The target was a CopY family transcriptional regulator.

Target sequence: MRRLGELEAEIMDRLWAWRRPTTVREIVDDINEHRPVAYTTVMTVASILYNKGWLLRAKEGRAWVYSPVRSREEYTAALMEDALGTSEDRSAALTHFVEQMGPEEVSALRKALRTAGRRTKA

Starting nanobody, numbered sequentially along the chain: DVQLVESGGGLVQAGGSLRLSCAASGFTISSYATYWGRQAPGKGREWVSGIYWDGEPIAYASSVKGRFTISRDNAKNTLYLQMNNLKPEDTALYYCAKAPRGAFGNLYWGQGTQVTVSS

This is the structural model for those sequences.
């Protein structure tokens, strides 16, 4: 199962938190408050994320600005789909997943299932 | 089979308007983020705008902000791009796209519809 590398995750976390089109410079400056990172390294990884279909980009003046292809919640749902796709028995995997949920998660799942059930019955 | 079929392109004079449509089949359009991108001759593909699965617009490219509006009709399973105050610089092949099913996949792109803006 594939996952984001460390710097890839650091870039995505910032883009999801900031919720606005963002330059590589802005990302670099924020990471550098905690640890040194080269501009060219962040630029290369942002390009990789763009080529993987995780980022959209547009020209704003002379600089590229980036936005996530999906919201954090959409990405989380996509990861769950990928994880479920690795199972030989998806029904058993889902049953086990649900059995380990806490009360708040069960309540949220029940609400989501009622909404999905109305769509499929219509 | 996932299909995205763009339409509504054509020749229009500068200052004019067009509405592009992207008819989706093989998936529910409200279950995925979807996008418009474009490619002008001799240039790479660039994104224009997107809409998250819950209906919230993704930021517009600065070159089209205020002139283009993305929208979606869930009942018709169709994505739209309303393009107003068109400029010759907007001449491009316009594509719609959908997010992959999983976290690690390529965007699915349609075949595109040509928009040509004359001066």
């Amino acid at each position: 199962m594939r996952r984001l590398g460390e710097l890839e995750a650091e870039i995505m976390d910032r883009l999801w938190a900031w919720r606005r089109p963002t330059t590589v410079r802005e990302i670099v400056d924020d990471i550098n408050e905690h640890r040194p990172v080269a501009y060219t390294t962040v630029m290369t990884v942002a390009s990789i994320l763009y080529n993987k279909g995780w980022l959209l980009r547009a020209k704003e003046g002379r600089a590229w600005v980036y936005s996530p292809v999906r919201s954090r919640e959409e990405y989380t749902a996509a990861l769950m789909e990928d994880a479920l796709g690795t199972s030989e028995d998806r029904s058993a995997a889902l049953t086990h997943f649900v059995e380990q949920m806490g009360p708040e998660e069960v309540s949220a799942l029940r609400k989501a299932l009622r909404t999905a059930g109305r769509r499929t019955k219509a | 089979d996932v299909q995205l079929v763009e339409s509504g392109g054509g020749l229009v004079q500068a200052g004019g308007s067009l509405r592009l449509s992207c008819a989706a089949s093989g998936f529910t359009i409200s279950s995925y983020a979807t996008y418009w991108g474009r490619q002008a001759p001799g240039k790479g593909r660039e994104w224009v705008s997107g809409i998250y699965w819950d209906g919230e617009p993704i930021a517009y490219a600065s070159s089209v902000k205020g002139r283009f509006t993305i929208s979606r009709d869930n009942a018709k399973n169709t994505l739209y791009l309303q393009m107003n105050n068109l400029k010759p610089e907007d001449t491009a092949l316009y594509y719609c796209a959908k997010a992959p099913r999983g976290a690690f996949g390529n965007l699915y792109w349609g075949q595109g519809t040509q928009v040509t803006v004359s001066s």

All structures and binding effects described here are computed predictions, and none was measured.

The first variant was Y35L, in the binder's CDR1 loop, where Tyr35 rested against the target's Leu56 and Val69. The predicted effect was strongly negative. The variant could not be placed reliably on the target. Leucine is hydrophobic too, but it may lack the reach and broad face needed to cover this patch.

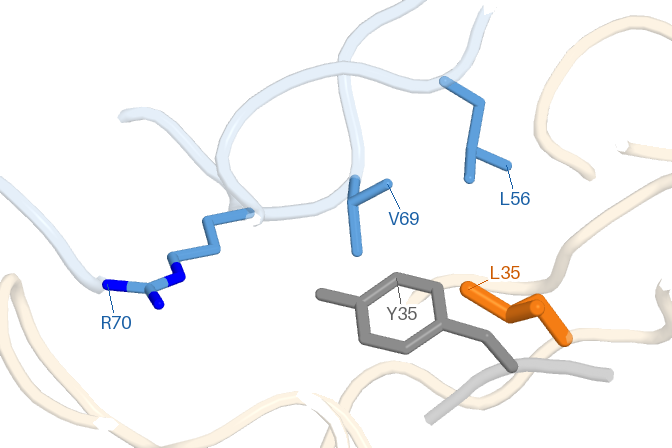
Y35L beside target Leu56, Val69 and Arg70, with the old side chain in gray, the new one in orange and target residues in blue. Dashes in these pictures mark polar contacts in a single prediction; the discussion ignores those that don't recur across predictions.

G102S+F104Y altered CDR3 of the starting design. The backbone of Gly102 hydrogen-bonded to target Arg70, while Phe104 made a backbone hydrogen bond to target Arg2 and lay against Arg2, Arg3, Trp54 and Leu79. The pair had a negative predicted effect and left the binding pose uncertain. Either added hydroxyl could have been awkward to bury.

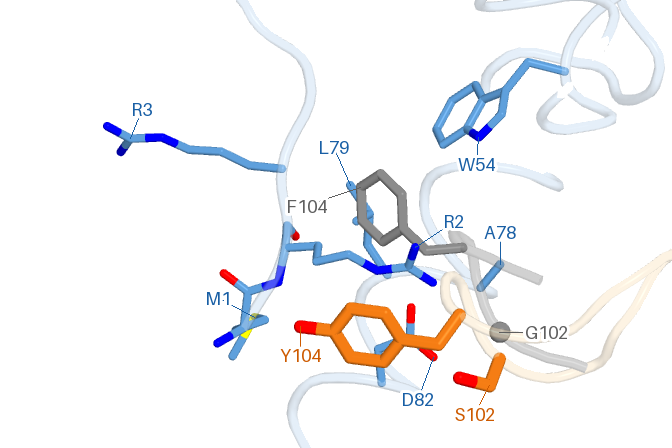
G102S+F104Y laid onto the parent's pose, near target Arg2, Arg3, Trp54, Leu79 and Asp82.

A33S changed a CDR1 alanine that only grazed the target's Val69, Arg70 and Glu74. Its predicted effect was positive, and it became the parent for the next changes. Ser33 hydrogen-bonded to Glu74 through both backbone and side chain. A small hydroxyl suits a carboxylate, which apparently outweighed the loss of binder Tyr52's contact and Trp53's backbone bond with that glutamate.

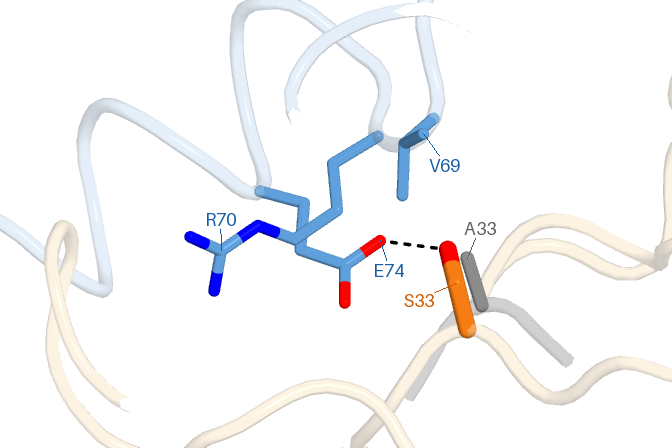
A33S with target Val69, Arg70 and Glu74.

In CDR2, Y52T replaced a tyrosine that hydrogen-bonded to the backbone of target Pro68 and leaned on Arg70 and Ser71. The predicted effect was strongly negative, and no dependable pose emerged. Threonine keeps a hydroxyl, but is probably too short to deliver it to the same spot or replace the ring's packing.

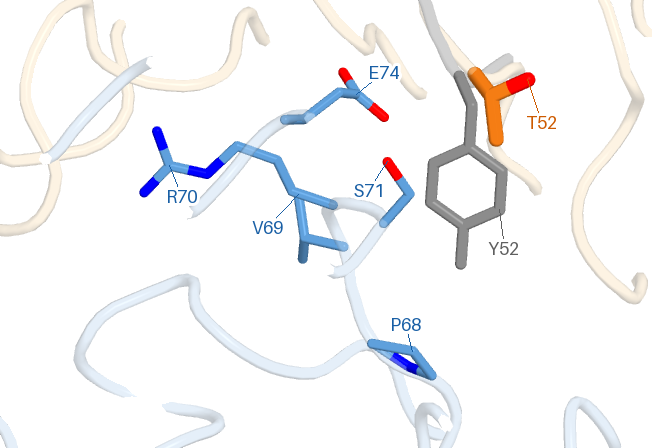
Y52T beside target Pro68, Arg70 and Ser71.

S33R exchanged the binder serine that hydrogen-bonded to target Glu74. This had a large negative predicted effect, with no clear placement on the target. Arginine complements glutamate in charge, but a site that accepted alanine and serine may simply have had no room for it.

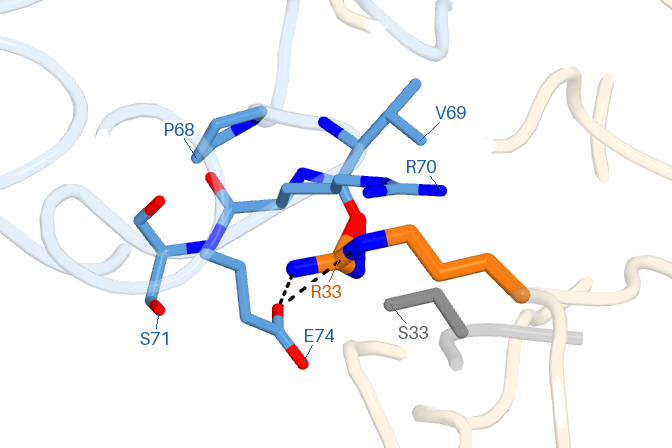
S33R near target Val69, Arg70 and Glu74.

W53A+G102K combined changes in two loops. In CDR2, Trp53 lay against target Glu74 and Ala77; in CDR3, Gly102 made its backbone bond to target Arg70. The predicted effect was positive, and both changes were carried forward. Lys102 kept that bond and added contact with target Asp82, whereas Ala53 hardly reached Glu74. Elsewhere, binder Ser33 bonded to the backbone of target Val69, binder Lys65 formed a salt bridge with target Glu60, and binder Arg101 no longer sat near the like-charged target Arg90. Lysine plausibly suited its acidic surroundings, though neither change was tested alone.

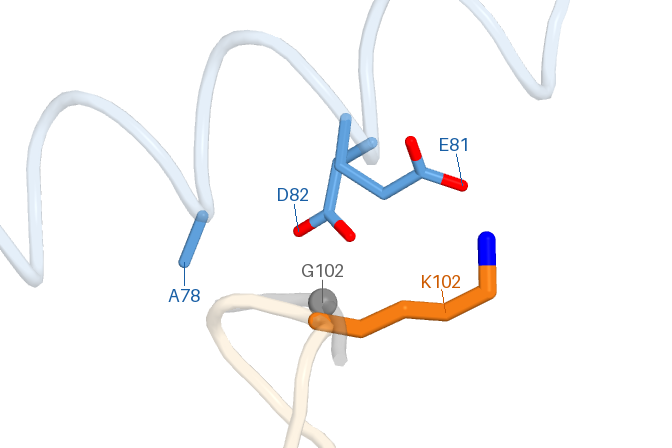
G102K with target Ala78, Glu81 and Asp82.

A53W+N106G restored tryptophan where Ala53 brushed target Glu74, and replaced a CDR3 asparagine with no lasting target contact. The predicted effect was about neutral, so the parent stayed. Trp53 touched Glu74 and hydrogen-bonded to target Ser71, and binder Phe104 reached target Leu4. However, binder Ser33 and Pro100 lost their respective bonds to target Val69 and Arg70. Gains and losses may have cancelled, suggesting that bulk at position 53 was optional.

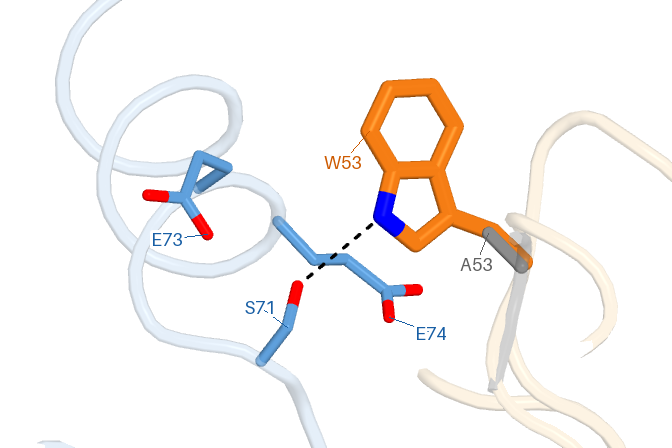
A53W beside target Ser71, Glu73 and Glu74.

R101L+K102W replaced neighboring charges in CDR3. Arg101 formed a salt bridge with target Glu81, and Lys102 touched target Asp82 while bonding to Arg70 through its backbone. Together they had a strongly negative predicted effect, leaving no trustworthy pose. Hydrophobic side chains may have suited this acidic stretch poorly, or tryptophan may have been too large.

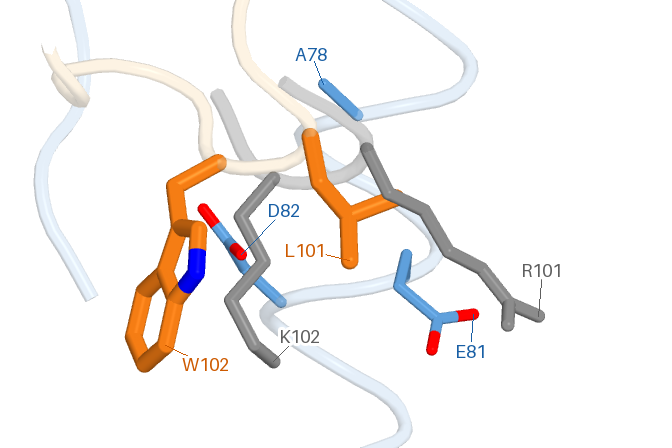
R101L+K102W near target Ala78, Glu81 and Asp82.

Y32G removed a CDR1 ring that made only glancing contact with target Glu74. The predicted effect was negative. Glycine's own contact was similarly faint, but binder Ser33 lost its bond to target Val69, and binder Tyr52 lost its hold on target Pro68 and Arg70. New contacts with target Arg19, Pro21 and Leu56 evidently did not compensate. The tyrosine may have helped by holding its neighbors in position.

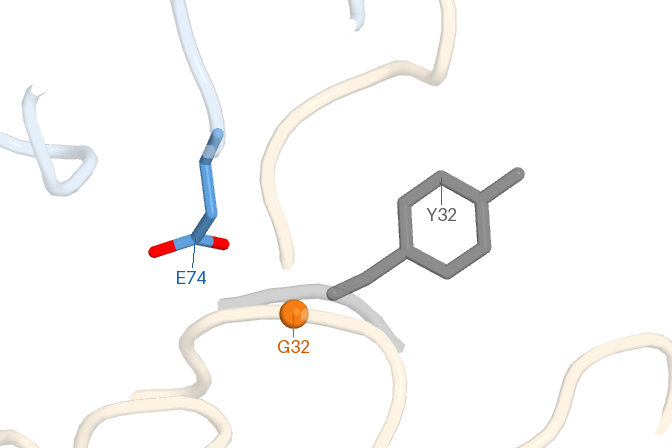
Y32G with target Glu74.

A103P changed a CDR3 alanine that nestled against the target's helical Tyr75, Ala78 and Leu79, with backbone hydrogen bonds to Arg70 and Asp82. Here the predicted effect was negative. Proline still touched Asp82 but lost the hydrogen bond to it, along with the Tyr75 contact, and other contacts shifted. A likely cause is that proline has no backbone NH to donate.

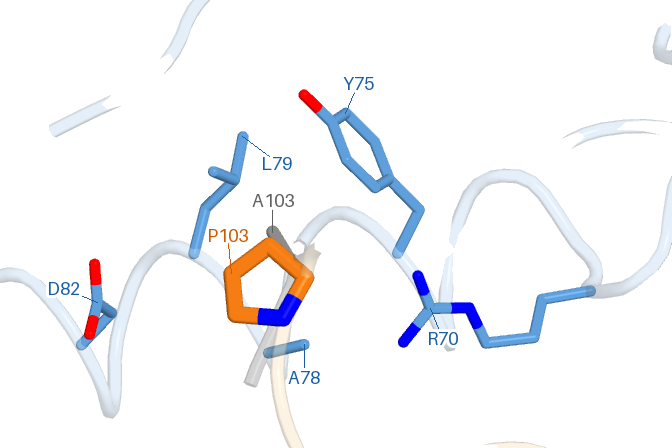
A103P among target Arg70, Tyr75, Ala78, Leu79 and Asp82.

R101N+L107N put asparagine in place of CDR3's Arg101, salt-bridged to target Glu81, and Leu107, which had no steady partner on the target. A positive predicted effect made this the new parent. Asn101 only skimmed target Ala78, but Asn107 hydrogen-bonded to the backbone of target Gly53. The binder's framework Trp47 gained a backbone-to-backbone bond with target Arg57 and contact with Ser67, and binder Tyr35 regained target Leu56. Bonds to the target's Val69 and Lys59 backbones were lost, as was the Glu60 salt bridge. The Glu81 bridge thus looked dispensable in this combination, perhaps because the binder settled better against the target's strands.

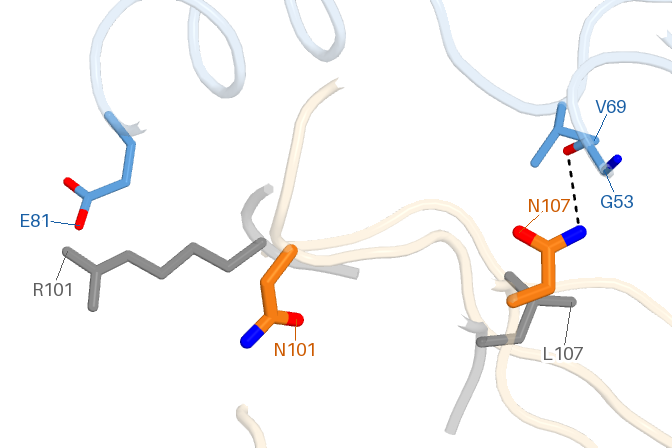
R101N+L107N with target Gly53, Val69 and Glu81.

A103R+F104I altered CDR3 where Ala103 bonded to target Arg70 and Asp82 and fitted against Tyr75, Ala78 and Leu79, and where Phe104 contacted target Arg2, Arg3, Leu4 and Trp54. The predicted effect was strongly negative, and the pose was unresolved. Arginine may have crowded the helix, isoleucine may have been a poor substitute for the flat ring, or both.

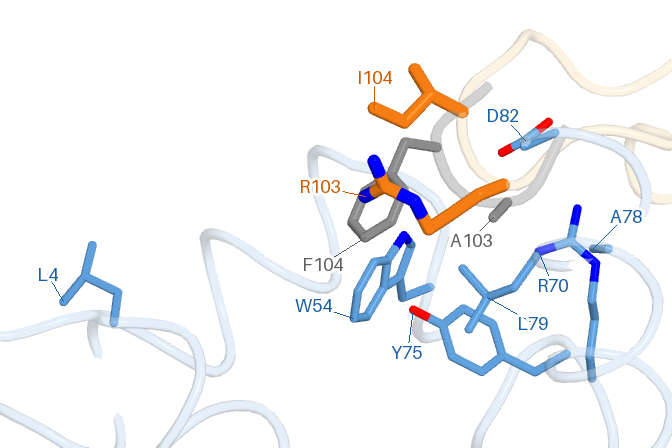
A103R+F104I near target Leu4, Trp54, Tyr75, Leu79 and Asp82.

I58M swapped a CDR2 isoleucine that rested on target Leu56. The predicted effect was positive, and the change was kept. Met58 touched the same leucine, so the contacts did not explain the gain. Its flexible, unbranched chain may have fitted more comfortably.

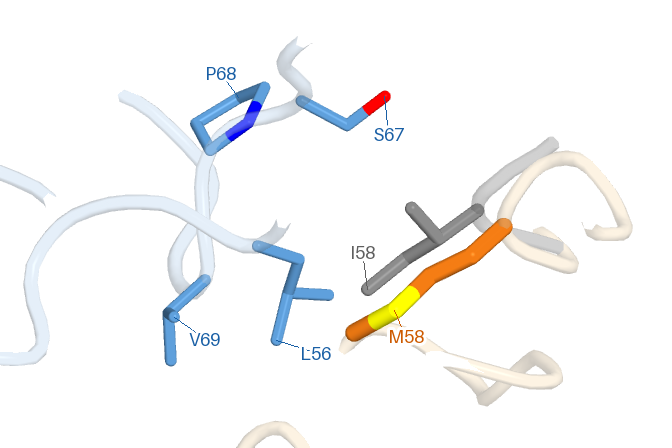
I58M beside target Leu56, Ser67, Pro68 and Val69.

S33Q+A59I enlarged CDR1's Ser33, which hydrogen-bonded to target Val69 and Glu74, and CDR2's Ala59, which touched target Pro21. The pair produced a large negative predicted effect and could not be positioned with confidence. Crowding at position 33 would agree with the arginine result, though Ile59 could also have contributed.

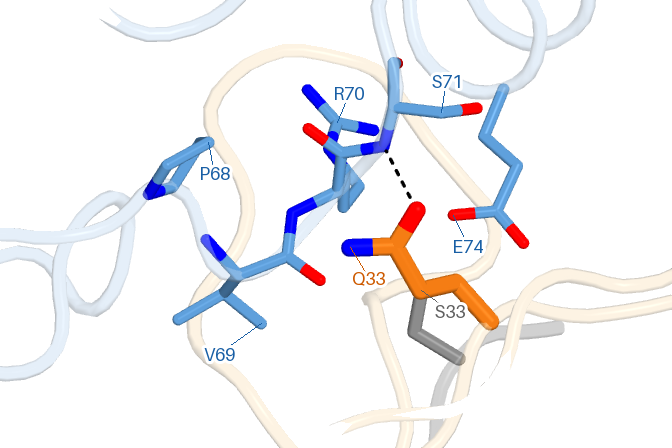
S33Q near target Val69, Arg70 and Glu74.

A99L+P100A changed adjacent CDR3 residues that both lay against target Arg70. The predicted effect was strongly negative, with no reliable complex to inspect. Leucine may have been too bulky, and losing proline may have loosened the loop, but the pair left those possibilities unseparated.

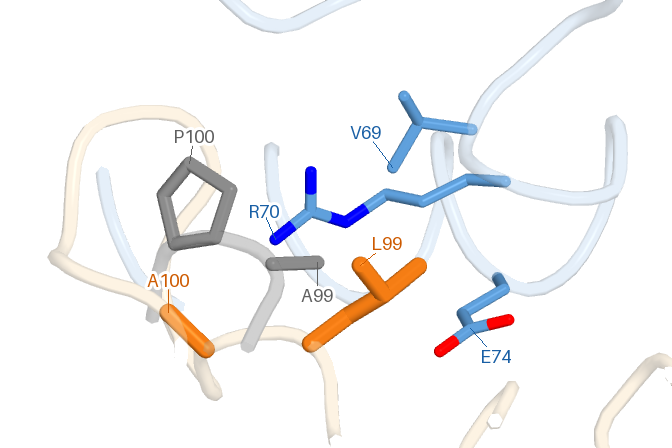
A99L+P100A with target Val69, Arg70 and Glu74.

Y35I revisited the CDR1 tyrosine covering target Leu56 and Val69. Its predicted effect was negative. Ile35 made no sustained contact with the target, suggesting, as leucine had, that a shorter aliphatic side chain could not span the gap.

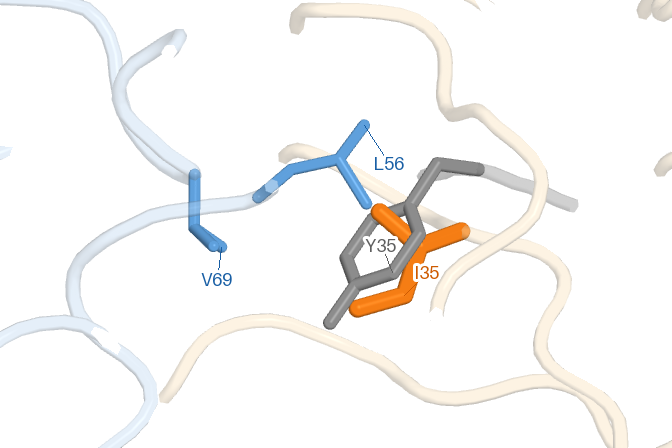
Y35I beside target Leu56 and Val69.

The best design was the parent established by I58M, carrying A33S+W53A+I58M+R101N+G102K+L107N. Relative to the start, the predicted effect was strongly positive, and the interface was modelled with confidence.

Final sequence: DVQLVESGGGLVQAGGSLRLSCAASGFTISSYSTYWGRQAPGKGREWVSGIYADGEPMAYASSVKGRFTISRDNAKNTLYLQMNNLKPEDTALYYCAKAPNKAFGNNYWGQGTQVTVSS

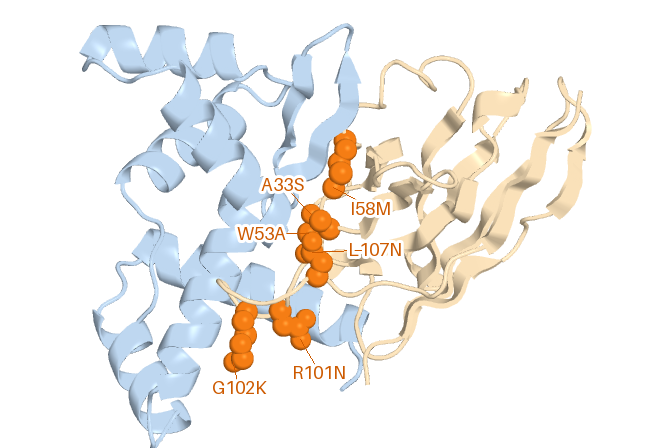
The final complex, with the target in pale blue, the binder in pale orange and side chains that differ from the start as orange spheres.

Against this target, the predictions favor a close fit along its Pro68 to Glu74 segment. On the binder, that means a small hydrogen-bonding serine at 33, tyrosine at 52, and compact Ala99 and Pro100 against target Arg70. The hydrophobic patch around target Leu56 is best served by binder Tyr35 and Met58, with framework Trp47 lying along the strand.

In CDR3, they favor alanine at 103, with its backbone NH available, and phenylalanine at 104 against target Trp54 and the N-terminal residues. Lysine at 102 near target Asp82 and asparagine at 107 near target Gly53 also fit, although binder positions 102, 104 and 107 were only changed in pairs. Positions 53 and 101 appear more forgiving.

The predictions argue against long side chains at binder position 33, smaller replacements for the tyrosines at 32, 35 and 52, proline at 103, and a bulky hydrophobic pair at 101 and 102 facing the target's acidic Glu81 and Asp82.